The binder covers a patch of β-strand and adjoining loops on the Calx-beta domain of human adhesion G-protein coupled receptor V1, where exposed backbone lies among hydrophobic and charged side chains. All structures and binding outcomes here come from computation, not measurement.

Target sequence: QLIIIANDDAFGTLQLSAPIVRVAENHVGPIINVTRTGGAFADVSVKFKAVPITAIAGEDYSIASSDVVLLEGETSKAVPIYVINDIYPELEESFLVQLM

Starting nanobody, numbered sequentially along the chain: QVQLQESGGGLVQAGGSLRLSCAASRSLGSNDIVNWYRQPPGMQRELVATITGGGSTDYADSVKGRFTISRDRARNTVYLQMNSLKPEDTGVYYCNAWIPTEYPYVSLGYWGQGTQVTVSS

Folding the sequences together gives this model.
Amino acid sequence: QLIIIANDDAFGTLQLSAPIVRVAENHVGPIINVTRTGGAFADVSVKFKAVPITAIAGEDYSIASSDVVLLEGETSKAVPIYVINDIYPELEESFLVQLM
Amino acid sequence: QVQLQESGGGLVQAGGSLRLSCAASRSLGSNDIVNWYRQPPGMQRELVATITGGGSTDYADSVKGRFTISRDRARNTVYLQMNSLKPEDTGVYYCNAWIPTEYPYVSLGYWGQGTQVTVSS
Repeated sequence: QLIIIANDDAFGTLQLSAPIVRVAENHVGPIINVTRTGGAFADVSVKFKAVPITAIAGEDYSIASSDVVLLEGETSKAVPIYVINDIYPELEESFLVQLM
Repeated sequence: QVQLQESGGGLVQAGGSLRLSCAASRSLGSNDIVNWYRQPPGMQRELVATITGGGSTDYADSVKGRFTISRDRARNTVYLQMNSLKPEDTGVYYCNAWIPTEYPYVSLGYWGQGTQVTVSS
């Protein structure tokens, strides 16, 4: 049986793709990614949280999972937070995303 | 680094049983999570069963009542007991483990190479 020992390029460094993102209320798709630099060995899971400022979870945005998973070799993955386009025209709303 | 080795696959008739093993190259702790996935022919990989380091288990609806995931801490091994097998259970079965890093909210995921299960009618 062969045992293969990988090199010391562990999981790299994880960060959010931008400090501020502005999207229209009717935006479809991902808003922000986690990026991985300095290595892409192994799958990596990181938890995140969304902290409301003026936006309300479940009304203005939704969260599909509390984790972001990057597969081995992936250097960017969408944070599973999505804008909800409701029927009420409202002022600009905001929330904070944090990697834990 | 963790290496995972599956064994116990094979050919079995419908209604039969198999027990799959996933041996880890080092001790699995109380915060580790081990999953069994399967990939049926021509389909994407799907989660079958999960066991946490604390012993909590969960199963896909398609296998509840027929499959049991368990662990033997002394042998660093996780098992999948598969009873009442059906042809739709055919596929490659993969062991997957999530091991926390020194960063409390970051984990690394490891995969075994898989073991074939074929259920004939």

The binder's CDR3 loop pairs with a target strand through backbone hydrogen bonds: Y105 to target K47, S107 to target S45 and G109 to target D43. Each variant is compared with the parent sequence, the best design up to that point.

## Variant 1: S107I and G109Y

Modelled with the target, the S107I/G109Y variant appears to be a far weaker binder. The original residues bond to the backbone of target S45 and D43, and the variant has no reliable pose. Strand pairing may be disrupted, but neither replacement can be singled out.

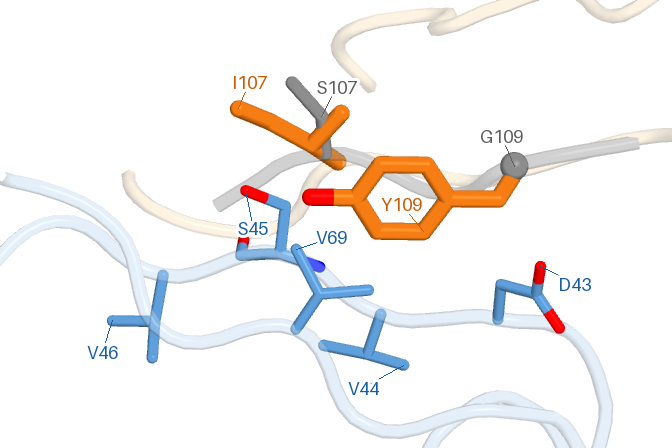
S107I and G109Y are overlaid on the parent's pose beside target D43 to V46 and V69, with old side chains gray, new ones orange and target residues blue. The close-ups each come from a single predicted structure, whose polar contacts are dashed; a bond that most other predictions lack is treated as absent in the text.

## Variant 2: S107Y and G109S

All told, S107Y with G109S is predicted to bind far more weakly. The same strand-pairing positions change, and again no dependable complex emerges, even with a small serine at 109.

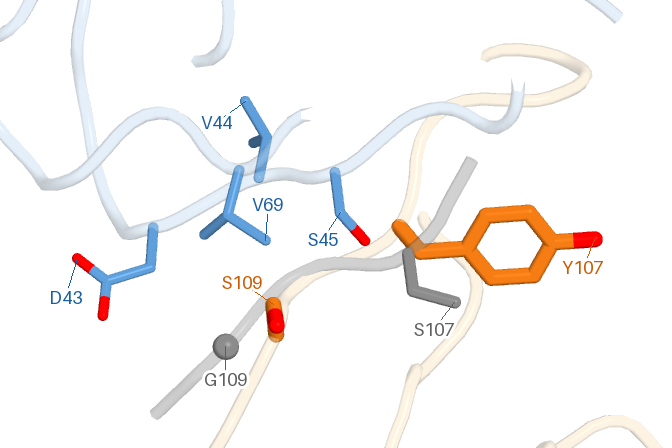
S107Y and G109S are shown with target D43, V44, S45 and V69.

## Variant 3: I33E and G109R

For I33E with G109R, the model expects binding to rise. R109 keeps glycine's backbone bond to target D43, packs against that residue and forms a salt bridge with it. Binder V106 also gains contact with target L14, and binder Y110 with target F41. Position 33, in CDR1, makes no lasting contact before or after, so charge pairing is the likelier, though untested, explanation. Both replacements are carried forward.

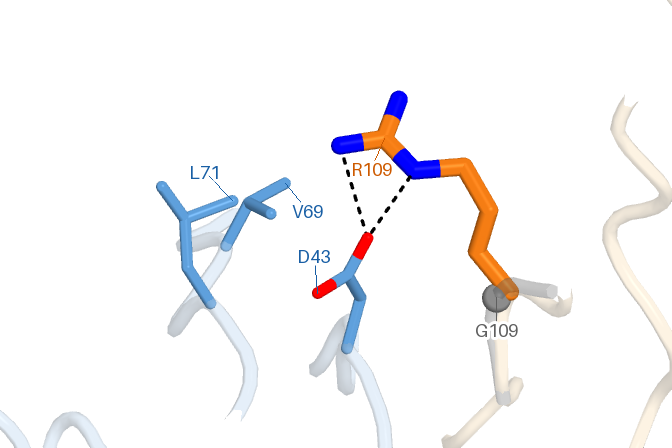
G109R is shown with target D43, V69 and L71.

## Variant 4: S107G and L108R

The predicted result for S107G with L108R is a loss relative to the parent sequence. G107 retains the bond to target S45. R108 keeps leucine's contacts with target F11 and V44, reaches A42 and bonds to the D43 backbone.

However, the pose shifts. Binder W98 trades packing on target V44 and S45 for a hydrogen bond to S45 and contact with K47. Binder E33 forms a salt bridge with target K47, while binder Q1 leaves target F41. The new polar contacts may not repay the lost packing.

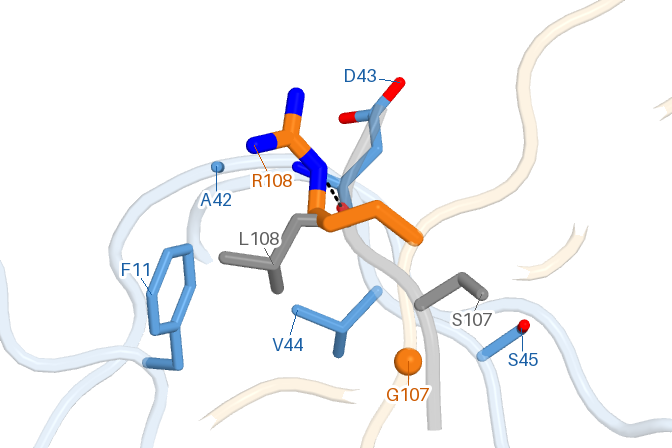
L108R and S107G are shown with target F11 and A42 to S45.

## Variant 5: L28F and Y103R

The L28F/Y103R variant is predicted to be a better binder than the parent sequence. In CDR3, Y103 packs on target F11, whereas R103 hydrogen-bonds to the backbone of target L14, a plausible role for a long, flexible donor. Binder Y110 loosens its contact with target F41. Position 28, in CDR1, has no persistent contact either way, though an indirect effect remains possible. Both replacements are retained.

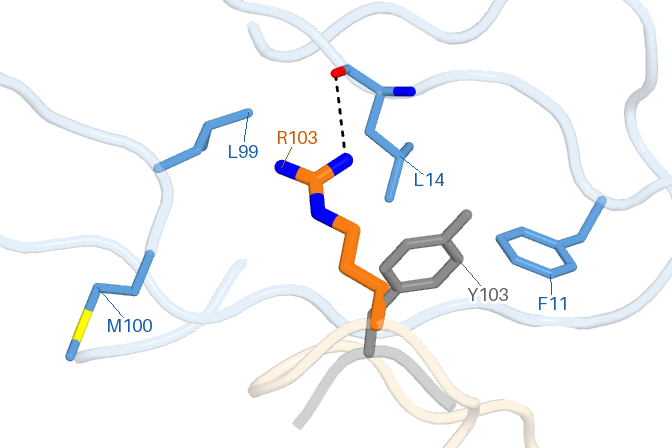
Y103R is shown with target F11, L14, L99 and M100.

## Variant 6: T101G and P104Q

T101G with P104Q gives a much worse predicted binder. In the parent, T101 rests on target F11 and P104 grazes target M100; the variant cannot be placed reliably. Adding glycine and removing proline could both make CDR3 too flexible.

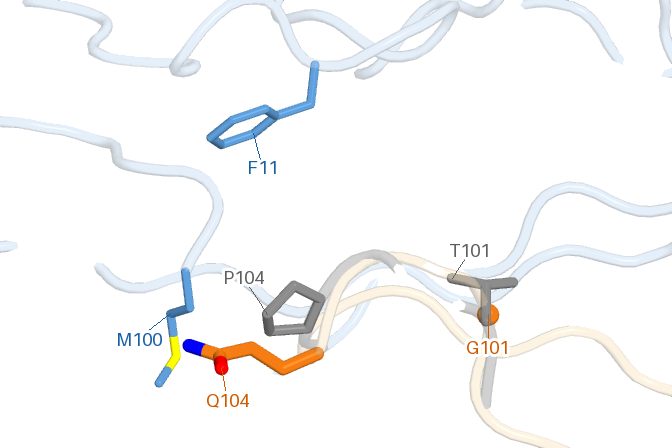
T101G and P104Q are shown with target F11 and M100.

## Variant 7: R103L and R109K

In the modelled complex, R103L/R109K appears to bind far more weakly, with no trustworthy pose. Leucine's side chain cannot reproduce the arginine's hydrogen bond to target L14. Lysine preserves the charge facing target D43 but has a different hydrogen-bonding geometry. Either change could be responsible.

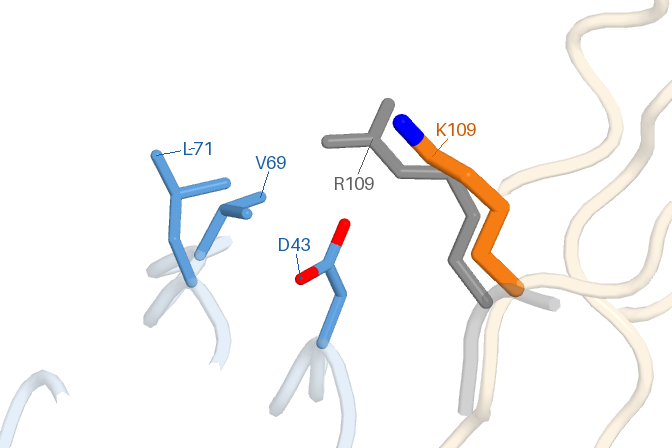
R109K is shown with target D43, V69 and L71.

## Variant 8: V106T and Y110F

Overall, V106T with Y110F is predicted to bind more strongly. V106 packs on target L14 and V46, while T106 only brushes these and nearby residues. Y110 skims target F41, whereas F110 packs on both F41 and A42, suggesting that a ring without a hydroxyl suits this nonpolar loop. Binder R103 gains a bond to the backbone of target M100, and binder W98 loses contact with target D43. The effects cannot be separated, and both replacements are kept.

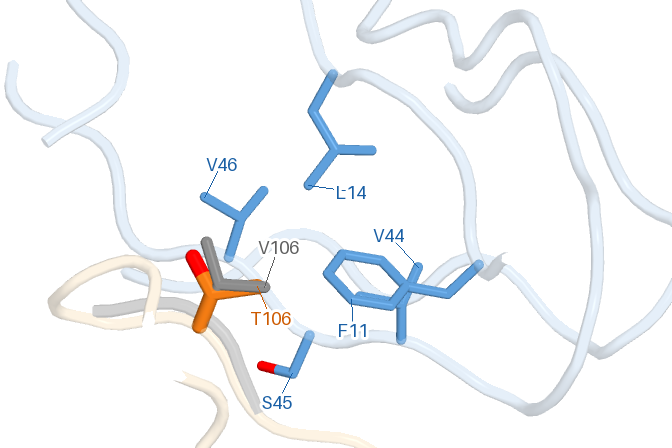
V106T is shown with target F11, L14, V44, S45 and V46.

## Variant 9: R103K and Y105I

For R103K with Y105I, the model expects binding to fall sharply and finds no reliable pose. In the parent, R103 bonds to target M100, while Y105 pairs with the target K47 backbone and packs on K47 and M100. Lysine's shorter reach or the missing aromatic face may unsettle this end of the interface.

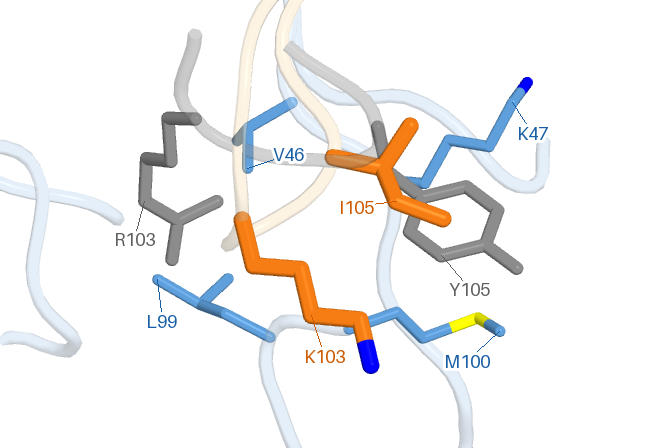
Y105I and R103K are shown with target V46, K47, L99 and M100.

## Variant 10: I99V and S107R

The computed result for I99V with S107R is approximate parity, so the parent sequence stays. Binder position 99 has no sustained target contact as either residue. R107 keeps serine's backbone bond to target S45, showing that a long side chain can fit here.

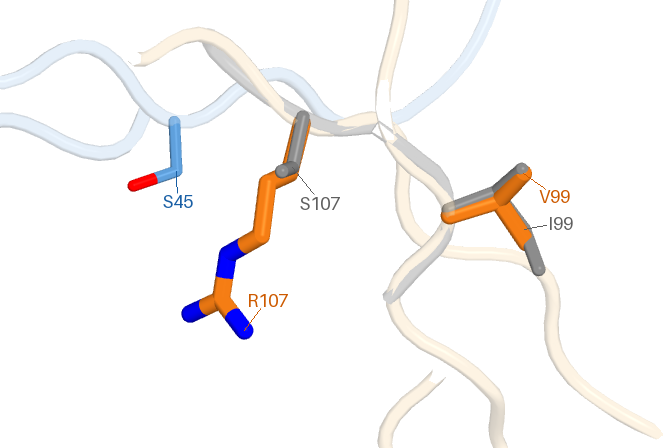
S107R and I99V are shown with target S45.

## Variant 11: Y105S and S107P

The Y105S/S107P variant is predicted to be far worse than the parent sequence and lacks a dependable pose. Serine removes the ring that lies on target K47 and M100. Proline has no backbone NH to donate, which probably compromises pairing with target S45.

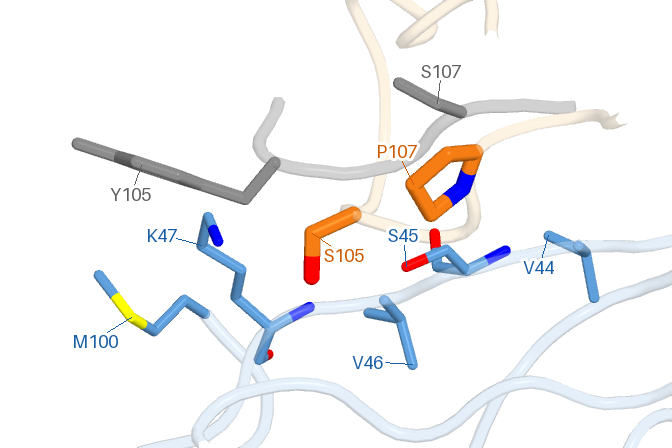
Y105S and S107P are overlaid on the parent's pose beside target V44 to K47 and M100.

## Variant 12: Y105M and R109S

Y105M with R109S yields a much poorer predicted binder, with no credible placement. Methionine lacks the flat face that tyrosine presents to target K47 and M100, and serine cannot form the salt bridge with target D43. Both losses may matter.

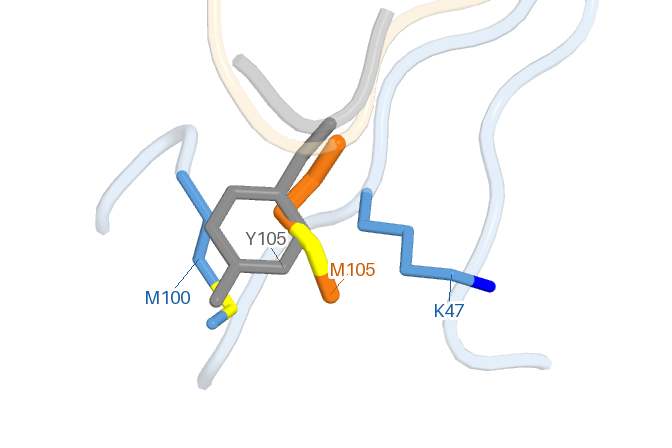
Y105M is shown with target K47 and M100.

## Variant 13: N31D and S107R

Modelled with the target, N31D/S107R seems about the same as a binder and is not adopted. Position 31, in CDR1, makes no stable contact before or after. R107 again preserves the backbone bond to target S45 without adding anything evident.

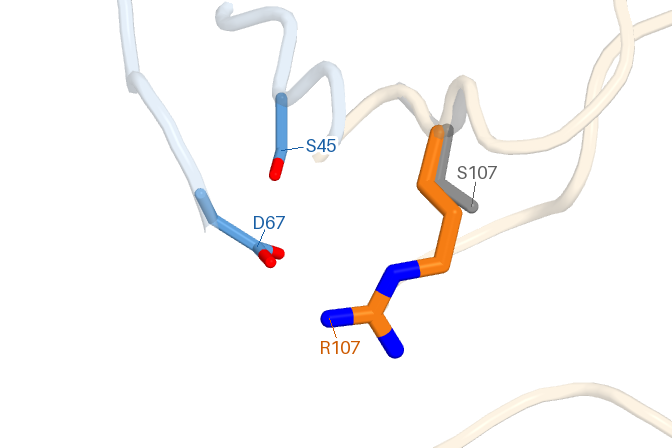
S107R is shown with target S45 and D67.

## Variant 14: T101V and S107L

On balance, T101V with S107L is predicted to bind far more weakly. V101 still packs on target F11, and L107 still bonds to target S45. Elsewhere, binder W98 regains target D43, but binder L108 loses target A42 and binder F110 loses both F41 and A42. That lost packing may contribute, although the contacts do not reveal which replacement causes it.

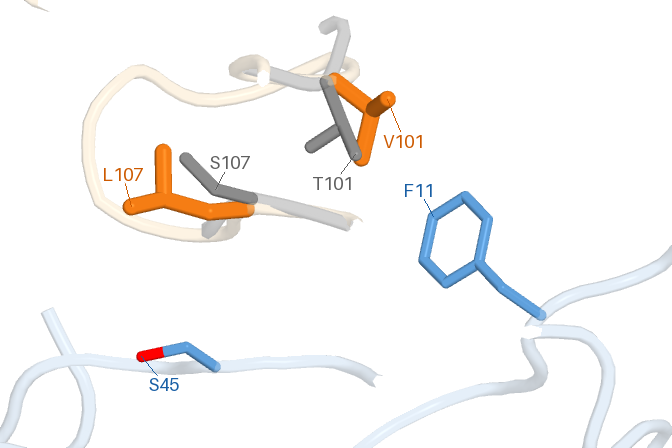
S107L and T101V are shown with target F11 and S45.

## Variant 15: Y105L and T106R

For Y105L with T106R, the model expects a steep fall in binding and gives no reliable pose. Leucine replaces the ring on target K47 and M100. Arginine may also be too bulky and charged for the largely hydrophobic patch that T106 brushes, including target L14, V44 and V46.

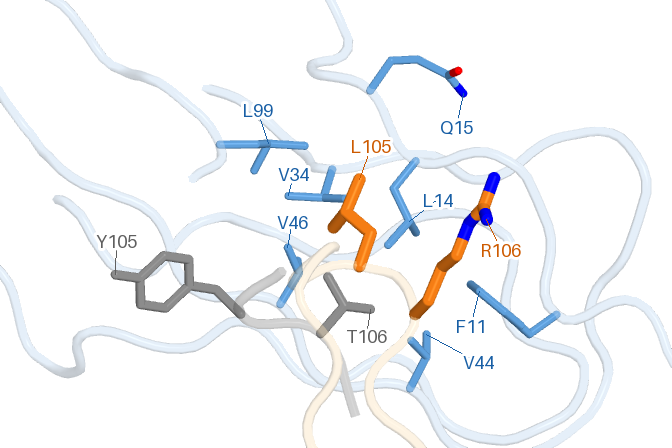
T106R and Y105L are overlaid on the parent's pose beside target F11, L14, Q15, V34, V44, V46 and L99.

## Variant 16: R103Y and S107R

The predicted result for R103Y with S107R is a loss relative to the parent sequence. R107 keeps the bond to target S45. Y103 gives up arginine's bond to target M100, instead packing on target I3, I4 and I5 and bonding to the I4 backbone. Binder L108 exchanges target A42 for I5, binder F110 exchanges target F41 for F11, and binder T101 leaves F11. Since S107R is roughly neutral in its other pairings, R103Y is the likelier cause.

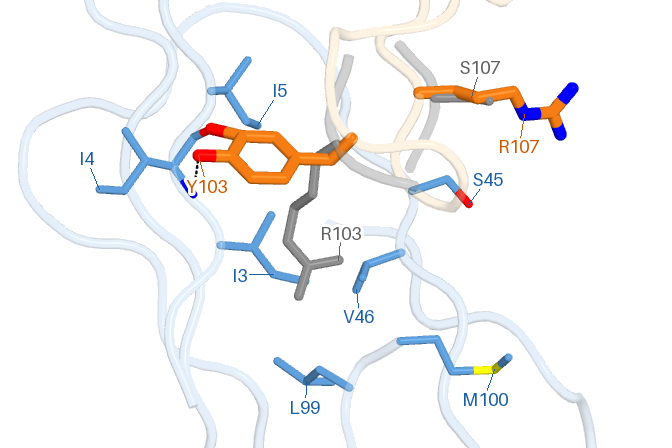
R103Y and S107R are shown with target I3, I4, I5, S45, V46, L99 and M100.

## The final design and the target's preferences

The best design is variant 8, which carries L28F, I33E, Y103R, V106T, G109R and Y110F. It has a confidently modelled interface and is predicted to bind far better than the starting nanobody.

Final sequence: QVQLQESGGGLVQAGGSLRLSCAASRSFGSNDEVNWYRQPPGMQRELVATITGGGSTDYADSVKGRFTISRDRARNTVYLQMNSLKPEDTGVYYCNAWIPTERPYTSLRFWGQGTQVTVSS

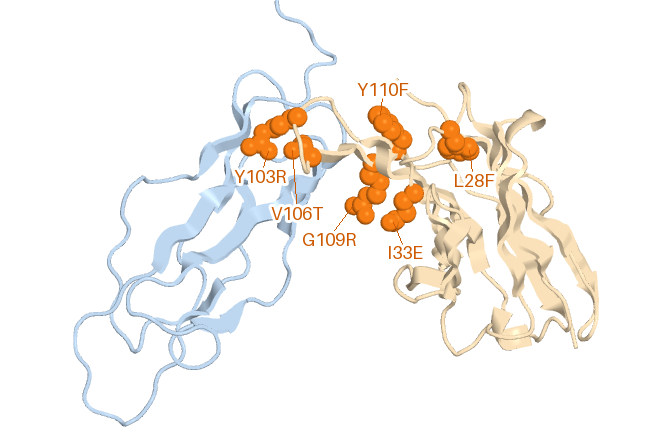
The final complex is shown with the target pale blue, the binder pale orange and side chains that differ from the start as orange spheres.

The predictions favor a CDR3 whose positions 105, 107 and 109 pair with the backbone of target K47, S45 and D43. They favor arginine at 109 for the salt bridge to target D43, which framework W111 also hydrogen-bonds, and arginine at 103 to reach the target backbone. Tyrosine is preferred at 105: every variant lacking it loses its pose, although each also carries another replacement.

The favored packing places binder W98 on target V44, S45 and V69, T101 and L108 on target F11, and F110 on target F41 and A42. Position 106 accommodates a small threonine or valine, and 107 accepts serine or arginine. On the evidence of paired replacements, the predictions argue against proline or large hydrophobic residues at 107, arginine at 106 or 108, loosening the loop at 101 and 104, and assuming that lysine can stand in for arginine.